# Editing a minibinder against the small subunit of nitrite reductase

Target, nitrite reductase small subunit: MIANLSTYESVTTEEVKVWFKAGPVHKFPKNGGACIKYKDKQIAVFNFTRQGQWYACQNLCPHKMEMVLSRGMIGEEDRHPKIACPLHKNTFSLKTGENLNGSLDAIATYPVKVEDETVYVGFME

Starting binder: MSYSDFIEEIEEFTVGDESILLARNKISGRYQFMSYEKNEEGFVIAEPYGLFKDLEEAKELFKKVKSIEELEKVYEESKKNF

Structure prediction before any mutation:
């Protein structure tokens, strides 16, 4: 079960109505992540520096319901980006939110773009 | 649900552009430290630190925290218990 809370619903690029200015690129660790707060949400934002790609997801890990995914280990398997929760290594796709090594609910994911060395995260409101 | 549905803020102090917060996770019933950083654009970057089952333990450690470096040490120790 994802934190099946309405505040954490995945957003596709086509659904974006607000591009929130999350901060300058240098504030997001190379090949790692940081957390931002947008309104009532903690959002983990990951800088896949080697791939030149960025991903974002809810910070809430559904296993123990702790706000810790930003401190997890990012990885890639067959060009598929993933995040492993730092507590028990529950691993989720950063593209689909699906739990990859068990039966936990999916996590919400959010679009990310970088313009002028600035990271933006997409939200529906 | 909103941030306040997940997090109860208990105690906070601020040094410059950084704030350090003691909070309760209302879903897990456990306690955590967090840092907030306000950058030049006014954005908030928040990082979770420390995870505790006991409020009094968390409060005693919170009184001793003087820097983000100390929070990193607290985080590394606390996660062993979860």
């Amino acid at each position: 079960m994802i934190a099946n809370l309405s505040t954490y619903e995945s957003v596709t690029t086509e659904e974006v109505k607000v591009w929130f200015k999350a901060g300058p690129v240098h504030k997001f660790p190379k090949n790692g992540g940081a957390c931002i707060k947008y309104k009532d949400k903690q959002i983990a934002v990951f800088n896949f520096t080697r791939q030149g790609q960025w991903y974002a997801c809810q910070n809430l890990c559904p296993h123990k319901m702790e706000m810790v995914l930003s401190r997890g280990m990012i990885g890639e398997e067959d060009r598929h980006p993933k995040i492993a929760c730092p507590l028990h290594k529950n691993t989720f796709s950063l593209k689909t939110g699906e739990n990859l090594n068990g039966s936990l609910d999916a996590i919400a994911t959010y679009p990310v773009k970088v313009e002028d060395e600035t990271v933006y995260v997409g939200f529906m409101e | 649900m909103s941030y306040s549905d997940f997090i109860e803020e208990i105690e906070e102090f601020t040094v410059g552009d950084e704030s350090i917060l003691l909070a309760r996770n209302k879903i897990s019933g456990r306690y955590q430290f967090m840092s907030y950083e306000k950058n030049e654009e006014g954005f908030v970057i928040a990082e979770p630190y420390g995870l505790f089952k006991d409020l009094e333990e968390a409060k005693e450690l919170f009184k001793k925290v003087k820097s983000i470096e100390e929070l990193e040490k607290v985080y590394e120790e606390s996660k062993k218990n979860f």

All structures and binding changes here are computed predictions, not measurements.

## 1. S28K

Binder Ser28 sits in a loop and hydrogen-bonds to target Glu66. The S28K edit decreases predicted affinity relative to the starting binder, our initial template. Lys28 cannot be placed reliably, so contacts don't explain the loss, but a nearby acid clearly does not guarantee that lysine helps.

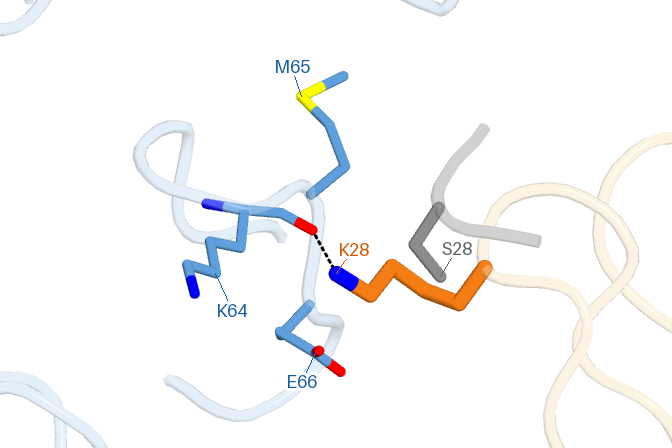
S28K, with the old side chain gray, the new one orange, and target Lys64, Met65 and Glu66 blue. Dashes in these pictures mark polar contacts in a single prediction; some don't hold up in repeat predictions, and the text doesn't count them.

## 2. A46K

Ala46, in the binder's fourth strand, pairs backbone to backbone with target Cys35. Following A46K, the target is expected to be bound less well than by the template. The new geometry is uncertain; possibly a long, charged side chain fits poorly where the strands meet.

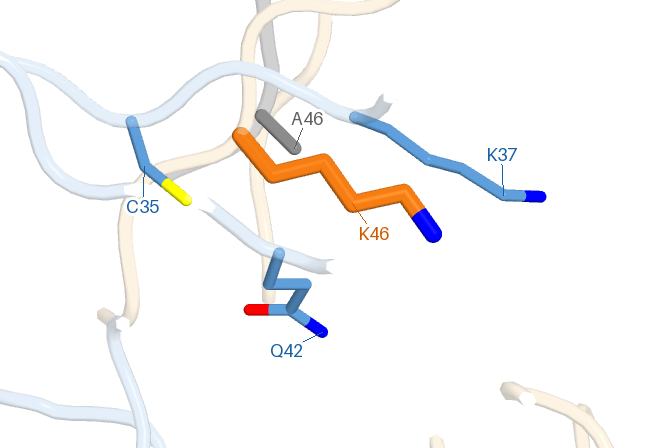
A46K with target Cys35, Lys37 and Gln42.

## 3. I27L

Binder loop residue Ile27 rests against target Met65. Taken on its own, I27L appears to favor binding in the model. Leu27 settles against target Leu60, so moving the branch point outward may suit this hydrophobic patch. This design becomes the template.

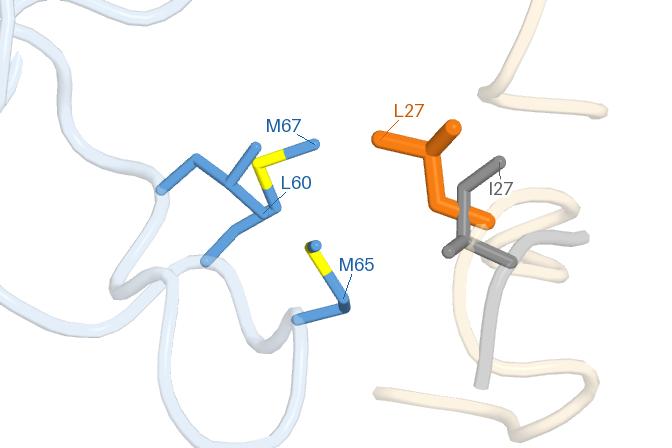
I27L with target Leu60, Met65 and Met67.

## 4. S2T+P48D

Binder loop residue Ser2 grazes target Thr7 and Asp40, while fourth-strand Pro48 lies against target Arg71 and hydrogen-bonds to it through the backbone. All told, S2T+P48D is predicted to bind more weakly than the template.

Thr2 meets target Asp40, but Asp48 only skims Arg71 and its surroundings. Losing proline's fit may outweigh a new backbone bond from binder Val44 to target Lys37 and a salt bridge from binder Glu47 to Arg71.

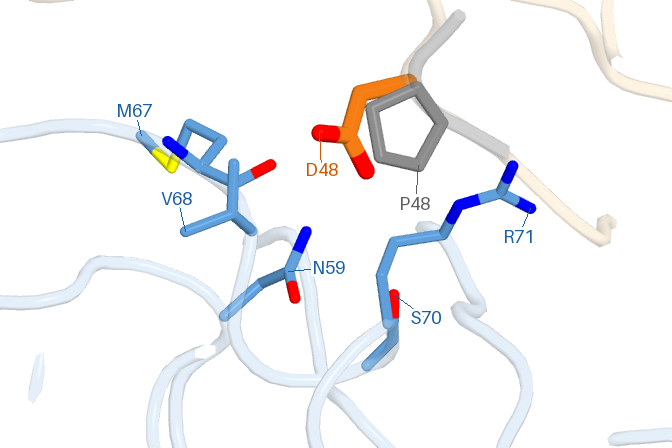
P48D with target Val68, Ser70 and Arg71.

## 5. S2H+P48D

This design again replaces the binder's lightly engaged Ser2 and its Pro48, which leans on target Arg71. The computed effect of S2H+P48D is reduced target engagement. His2 finds no lasting partner, and Asp48 keeps the backbone bond without the packing. P48D is the common suspect in both losses, though it is never tested alone.

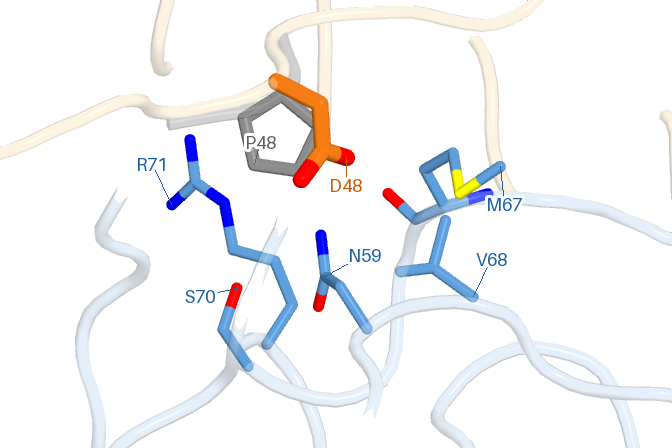
P48D with target Asn59, Met67, Val68, Ser70 and Arg71.

## 6. L51H

Leu51, in the binder's fourth strand, nestles against target Val68 and Leu87. Bearing L51H, the binder has about the same predicted strength. His51 keeps both partners and hydrogen-bonds to target Glu66, while binder Pro48 loses its packing against target Arg71. These changes may cancel, and the template keeps leucine.

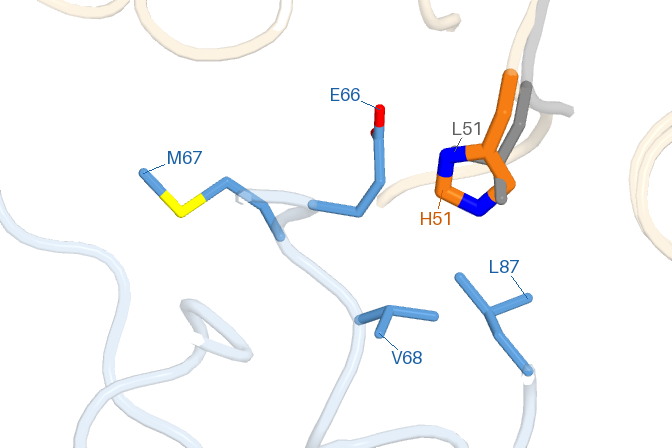
L51H with target Glu66, Val68 and Leu87.

## 7. N39D+F43S+A46N

Binder Asn39 (third strand) and Phe43 (fourth) have no stable contacts, and Ala46 pairs with target Cys35. N39D+F43S+A46N leaves predicted affinity essentially unaltered and is not kept. Asp39 brushes target Lys27, Ser43 brushes target Lys21 and Ala22, and Asn46 retains the backbone bond. These polar side chains seem to add little.

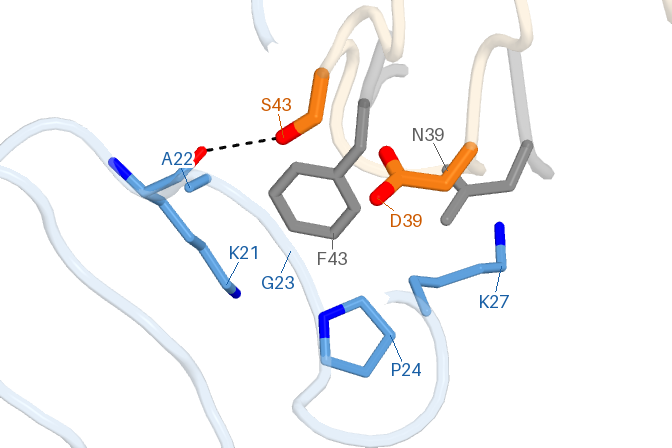
F43S and N39D with target Lys21, Ala22 and Lys27.

## 8. F43I

Binder Phe43, still without a steady partner, now changes alone. Following F43I, the target is expected to be bound about as well as by the template, which stays. Ile43 is equally unengaged, which may explain the tie, although neighboring Val44 gains a backbone bond to target Lys37.

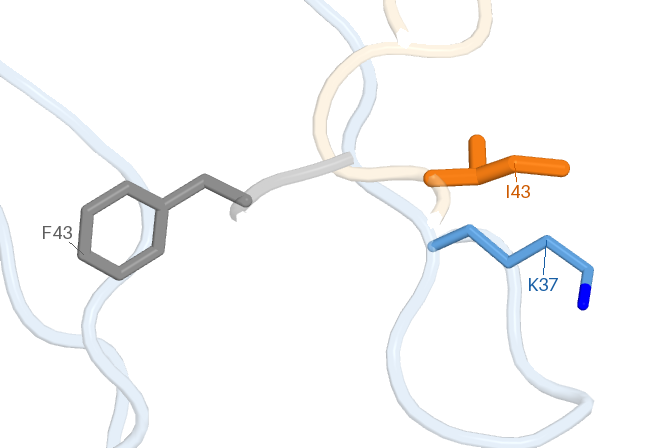
F43I, with the old binder laid onto the new pose and target Lys37 drawn.

## 9. N39L+A46V

Binder Asn39 has no regular partner, and Ala46 makes its backbone bond to target Cys35. Taken together, N39L+A46V appears to favor predicted binding by a large margin, and it becomes the template.

Leu39 lies along target Lys27, Val46 keeps the strand pairing, and binder Glu47 now presses against Cys35. Leucine can cover the hydrocarbon stem of a lysine, and β-branched valine favors strand geometry. Either could contribute, and this design doesn't separate them.

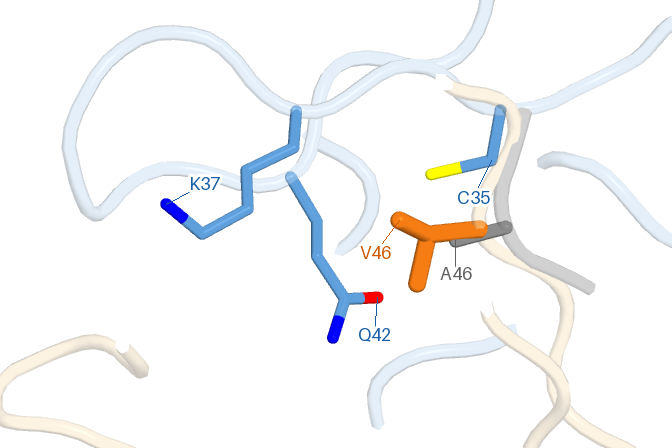
A46V with target Cys35, Lys37 and Gln42.

## 10. M1F+S4D+L51I

In the binder's N-terminal loop, Met1 is unengaged, while Ser4 contacts target Asp40 and hydrogen-bonds to its backbone. Binder Leu51 covers target Val68 and Leu87. Overall, M1F+S4D+L51I is modelled to bind much like the template and is set aside.

Phe1 reaches target Lys37, Asp4 hydrogen-bonds to target Tyr8, and Ile51 trades Val68 for target Glu66. Binder Glu41 gains a salt bridge to target Lys21, but binder Glu47 loses packing against target Cys35 and a bond to target Ser70, perhaps offsetting the gains.

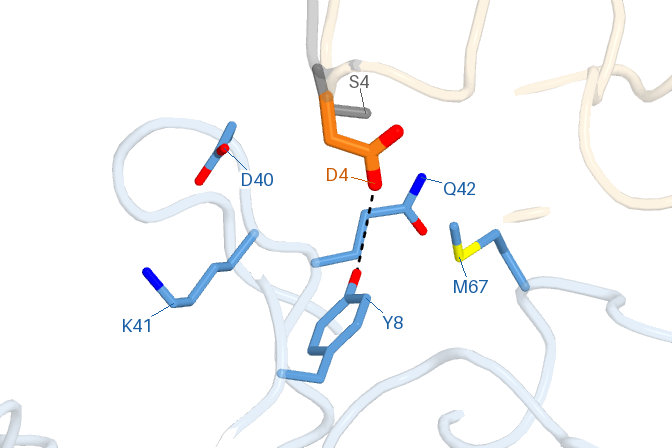
S4D with target Tyr8, Asp40 and Gln42.

## 11. S4D+F43I+V44Y

In the current template, Ser4 bonds to target Asp40, Phe43 now lies across target Lys21 through Pro24, and fourth-strand Val44 only grazes target Cys35 through Lys37. Bearing S4D+F43I+V44Y, the binder is predicted to bind more strongly, and all three edits carry forward.

Tyr44 rests on Lys37 and pairs with its backbone, Asp4 hydrogen-bonds to target Gln42, and Ile43 covers target Lys21 and Ala22. Binder Glu40 gains a salt bridge to Lys21, and binder Leu27 reaches target Ala3. The other two edits appeared in neutral designs, which suggests, without isolating it, that Tyr44 helps by laying its ring along the lysine.

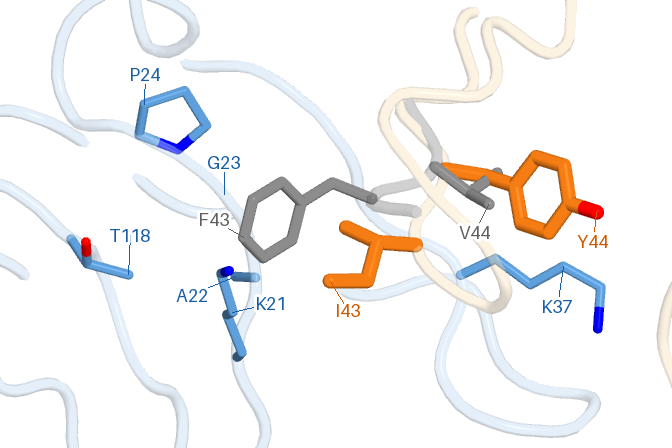
F43I and V44Y with target Lys21, Ala22 and Lys37.

## 12. D4S+L27Y+V46F

Binder Asp4 bonds to target Gln42, Leu27 sits among target Ala3, Leu60 and Met65, and Val46 fits against target Cys35, Ile36 and Gln42. D4S+L27Y+V46F decreases predicted affinity.

Ser4 lacks the Gln42 bond, Tyr27 swaps Ala3 for target Met67, and Phe46 swaps Gln42 for target Lys37. Binder Glu47 loses its hydrogen bonds to target Cys35 and Ser70. The bulky rings may shift the paired strand, but no single edit can be blamed.

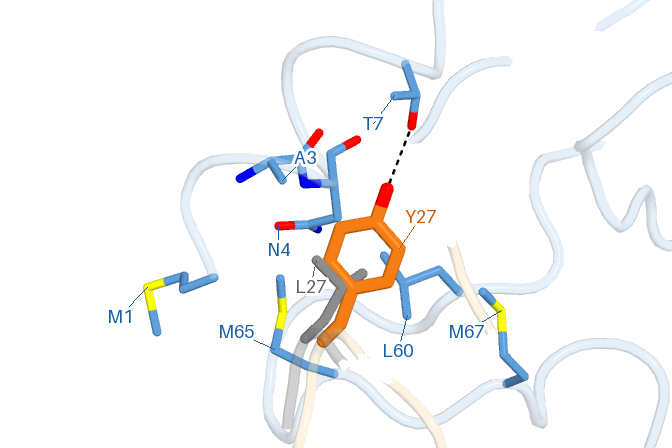
L27Y with target Ala3, Leu60, Met65 and Met67.

## 13. V46E

Binder Val46 pairs with target Cys35 and also touches Ile36 and Gln42. Following V46E, the target is expected to be held more loosely than by the template. Glu46 keeps the backbone bond but loses Ile36. Since lysine also did worse here, the site probably prefers a compact, uncharged side chain to a long one of either charge.

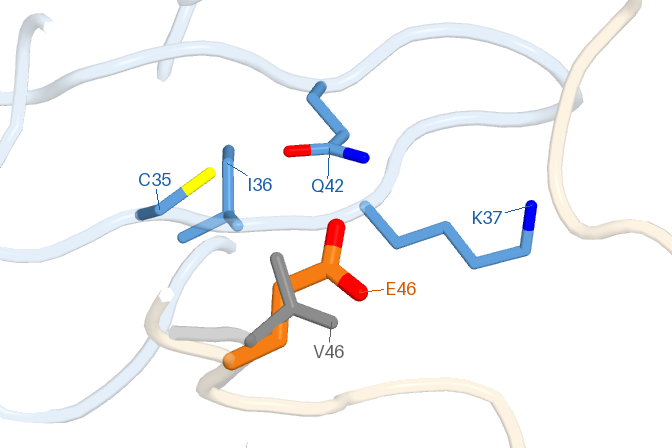
V46E with target Cys35, Ile36, Lys37 and Gln42.

## 14. S2N+F82W

Binder Ser2 has no persistent contact, while C-terminal Phe82 leans on target Leu87 and bonds through its backbone to target His88. As a pair, S2N+F82W appears binding-neutral in the model and is not adopted. Trp82 reproduces phenylalanine's contacts, so the larger ring seems to add little. New contacts from Asn2 to target Lys37 and binder Lys79 to target Pro86 bring no net benefit.

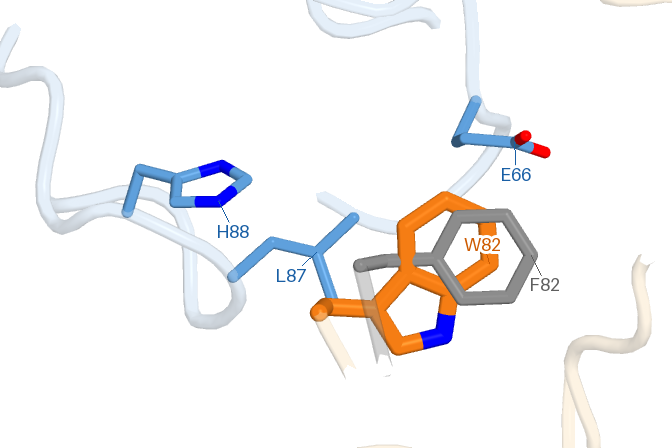
F82W with target Glu66, Leu87 and His88.

## 15. E47I

Glu47, in the binder's fourth strand, touches target Ala34 and hydrogen-bonds to target Ser70 and the Cys35 backbone. All told, E47I is predicted to bind about the same, so glutamate stays. Ile47 merely skims target Arg71, and the contacts don't readily explain the tie. Perhaps glutamate's bonds only just repay the cost of shedding its water.

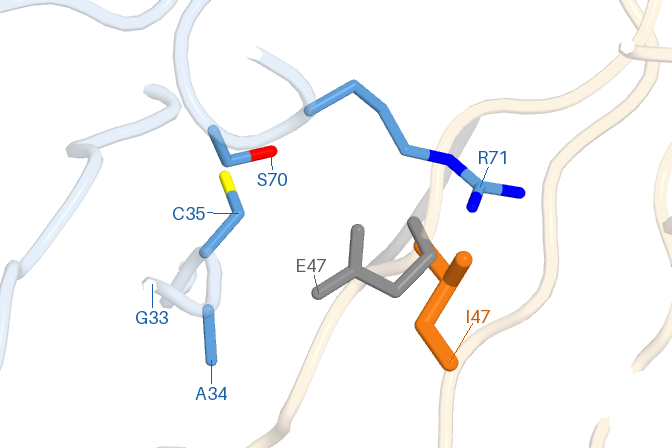
E47I with target Ala34, Cys35, Ser70 and Arg71.

## 16. L51K

Binder Leu51 covers the target's hydrophobic Val68 and Leu87. The effect of L51K on computed engagement is a reduction relative to the template. Lys51 leaves both for target Glu66, and binder Asn25 and Glu47 lose hydrogen bonds to the target. The tolerated histidine and isoleucine both kept Leu87, so covering that residue may be what matters.

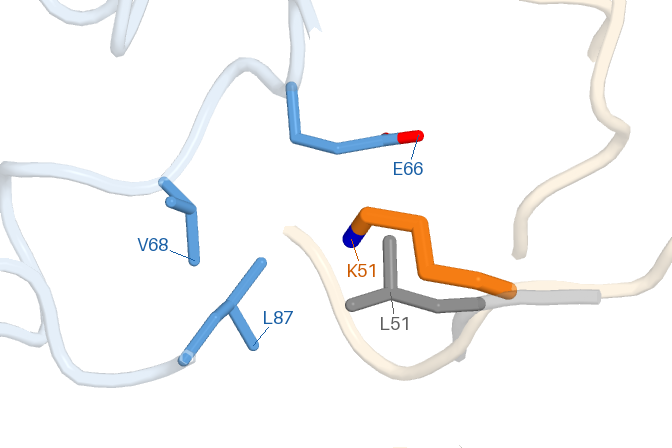
L51K with target Glu66, Val68 and Leu87.

## 17. M34S+Y49L+E72F

Binder Met34 (third strand) grazes target Gln42, Tyr49 (fourth strand) grazes target Arg71, and Glu72 (second helix) forms a salt bridge with that arginine. Bearing M34S+Y49L+E72F, the binder is predicted to bind far less strongly.

Ser34 is disengaged, Leu49 stays marginal, and Phe72 touches Arg71 without balancing its charge. Binder Glu47 turns to Arg71, giving up its bonds to target Cys35 and Ser70. The lost Glu72 bridge is a plausible cause, though shrinking Met34 and Tyr49 could also unsettle the binder's fold.

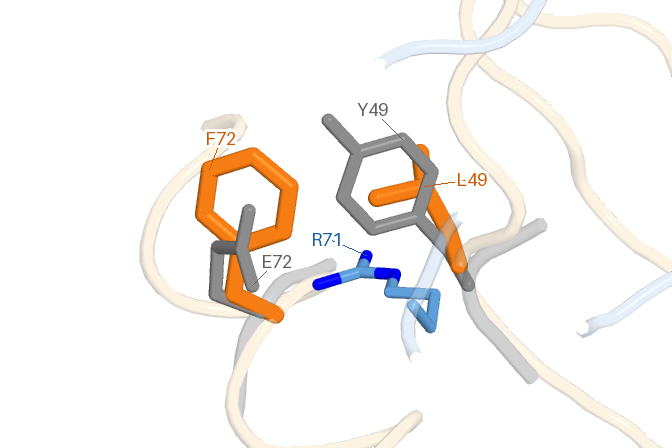
E72F and Y49L with target Arg71.

## What the predictions favor

Design 11 is the best overall. It carries S4D+I27L+N39L+F43I+V44Y+A46V, has a confidently modelled interface, and is predicted to bind far better than the starting binder.

Final binder: MSYDDFIEEIEEFTVGDESILLARNKLSGRYQFMSYEKLEEGIYIVEPYGLFKDLEEAKELFKKVKSIEELEKVYEESKKNF

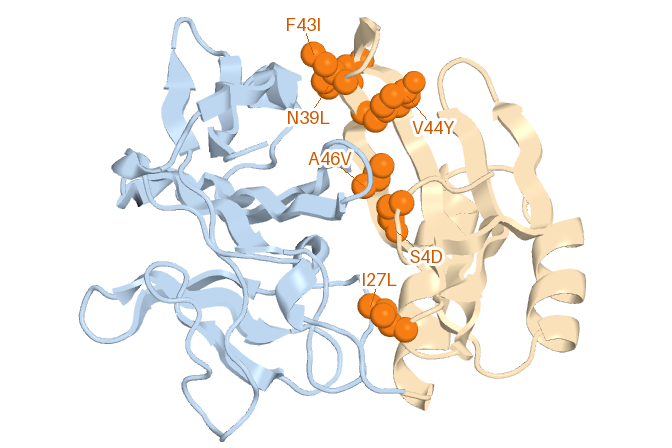
The final complex, with the target pale blue, the binder pale orange, and side chains that differ from the start as orange spheres.

The predictions favor a binder strand paired with target Cys35 and Lys37, with compact, nonpolar Val46 and aromatic Tyr44 along it and Leu39 nearby against target Lys27. These three arrived in combined edits, so their individual shares are uncertain.

They also favor covering the target's hydrophobic patches: leucine at binder position 27 for Leu60 and Met65, and a side chain at 51 that reaches Leu87. Around target Arg71, they support keeping binder Pro48 and acidic Glu72. Binder Asn25, Ser28 and Arg30 supply polar partners for target Glu66, though only Ser28 is tested.

The predictions argue against lysine at binder positions 28, 46 and 51, and against glutamate at 46. Combined edits also cast doubt on aspartate at 48 and on aromatic rings at 27, 46 and 72. Added contacts alone are a poor guide, since several designs gain them with no predicted improvement.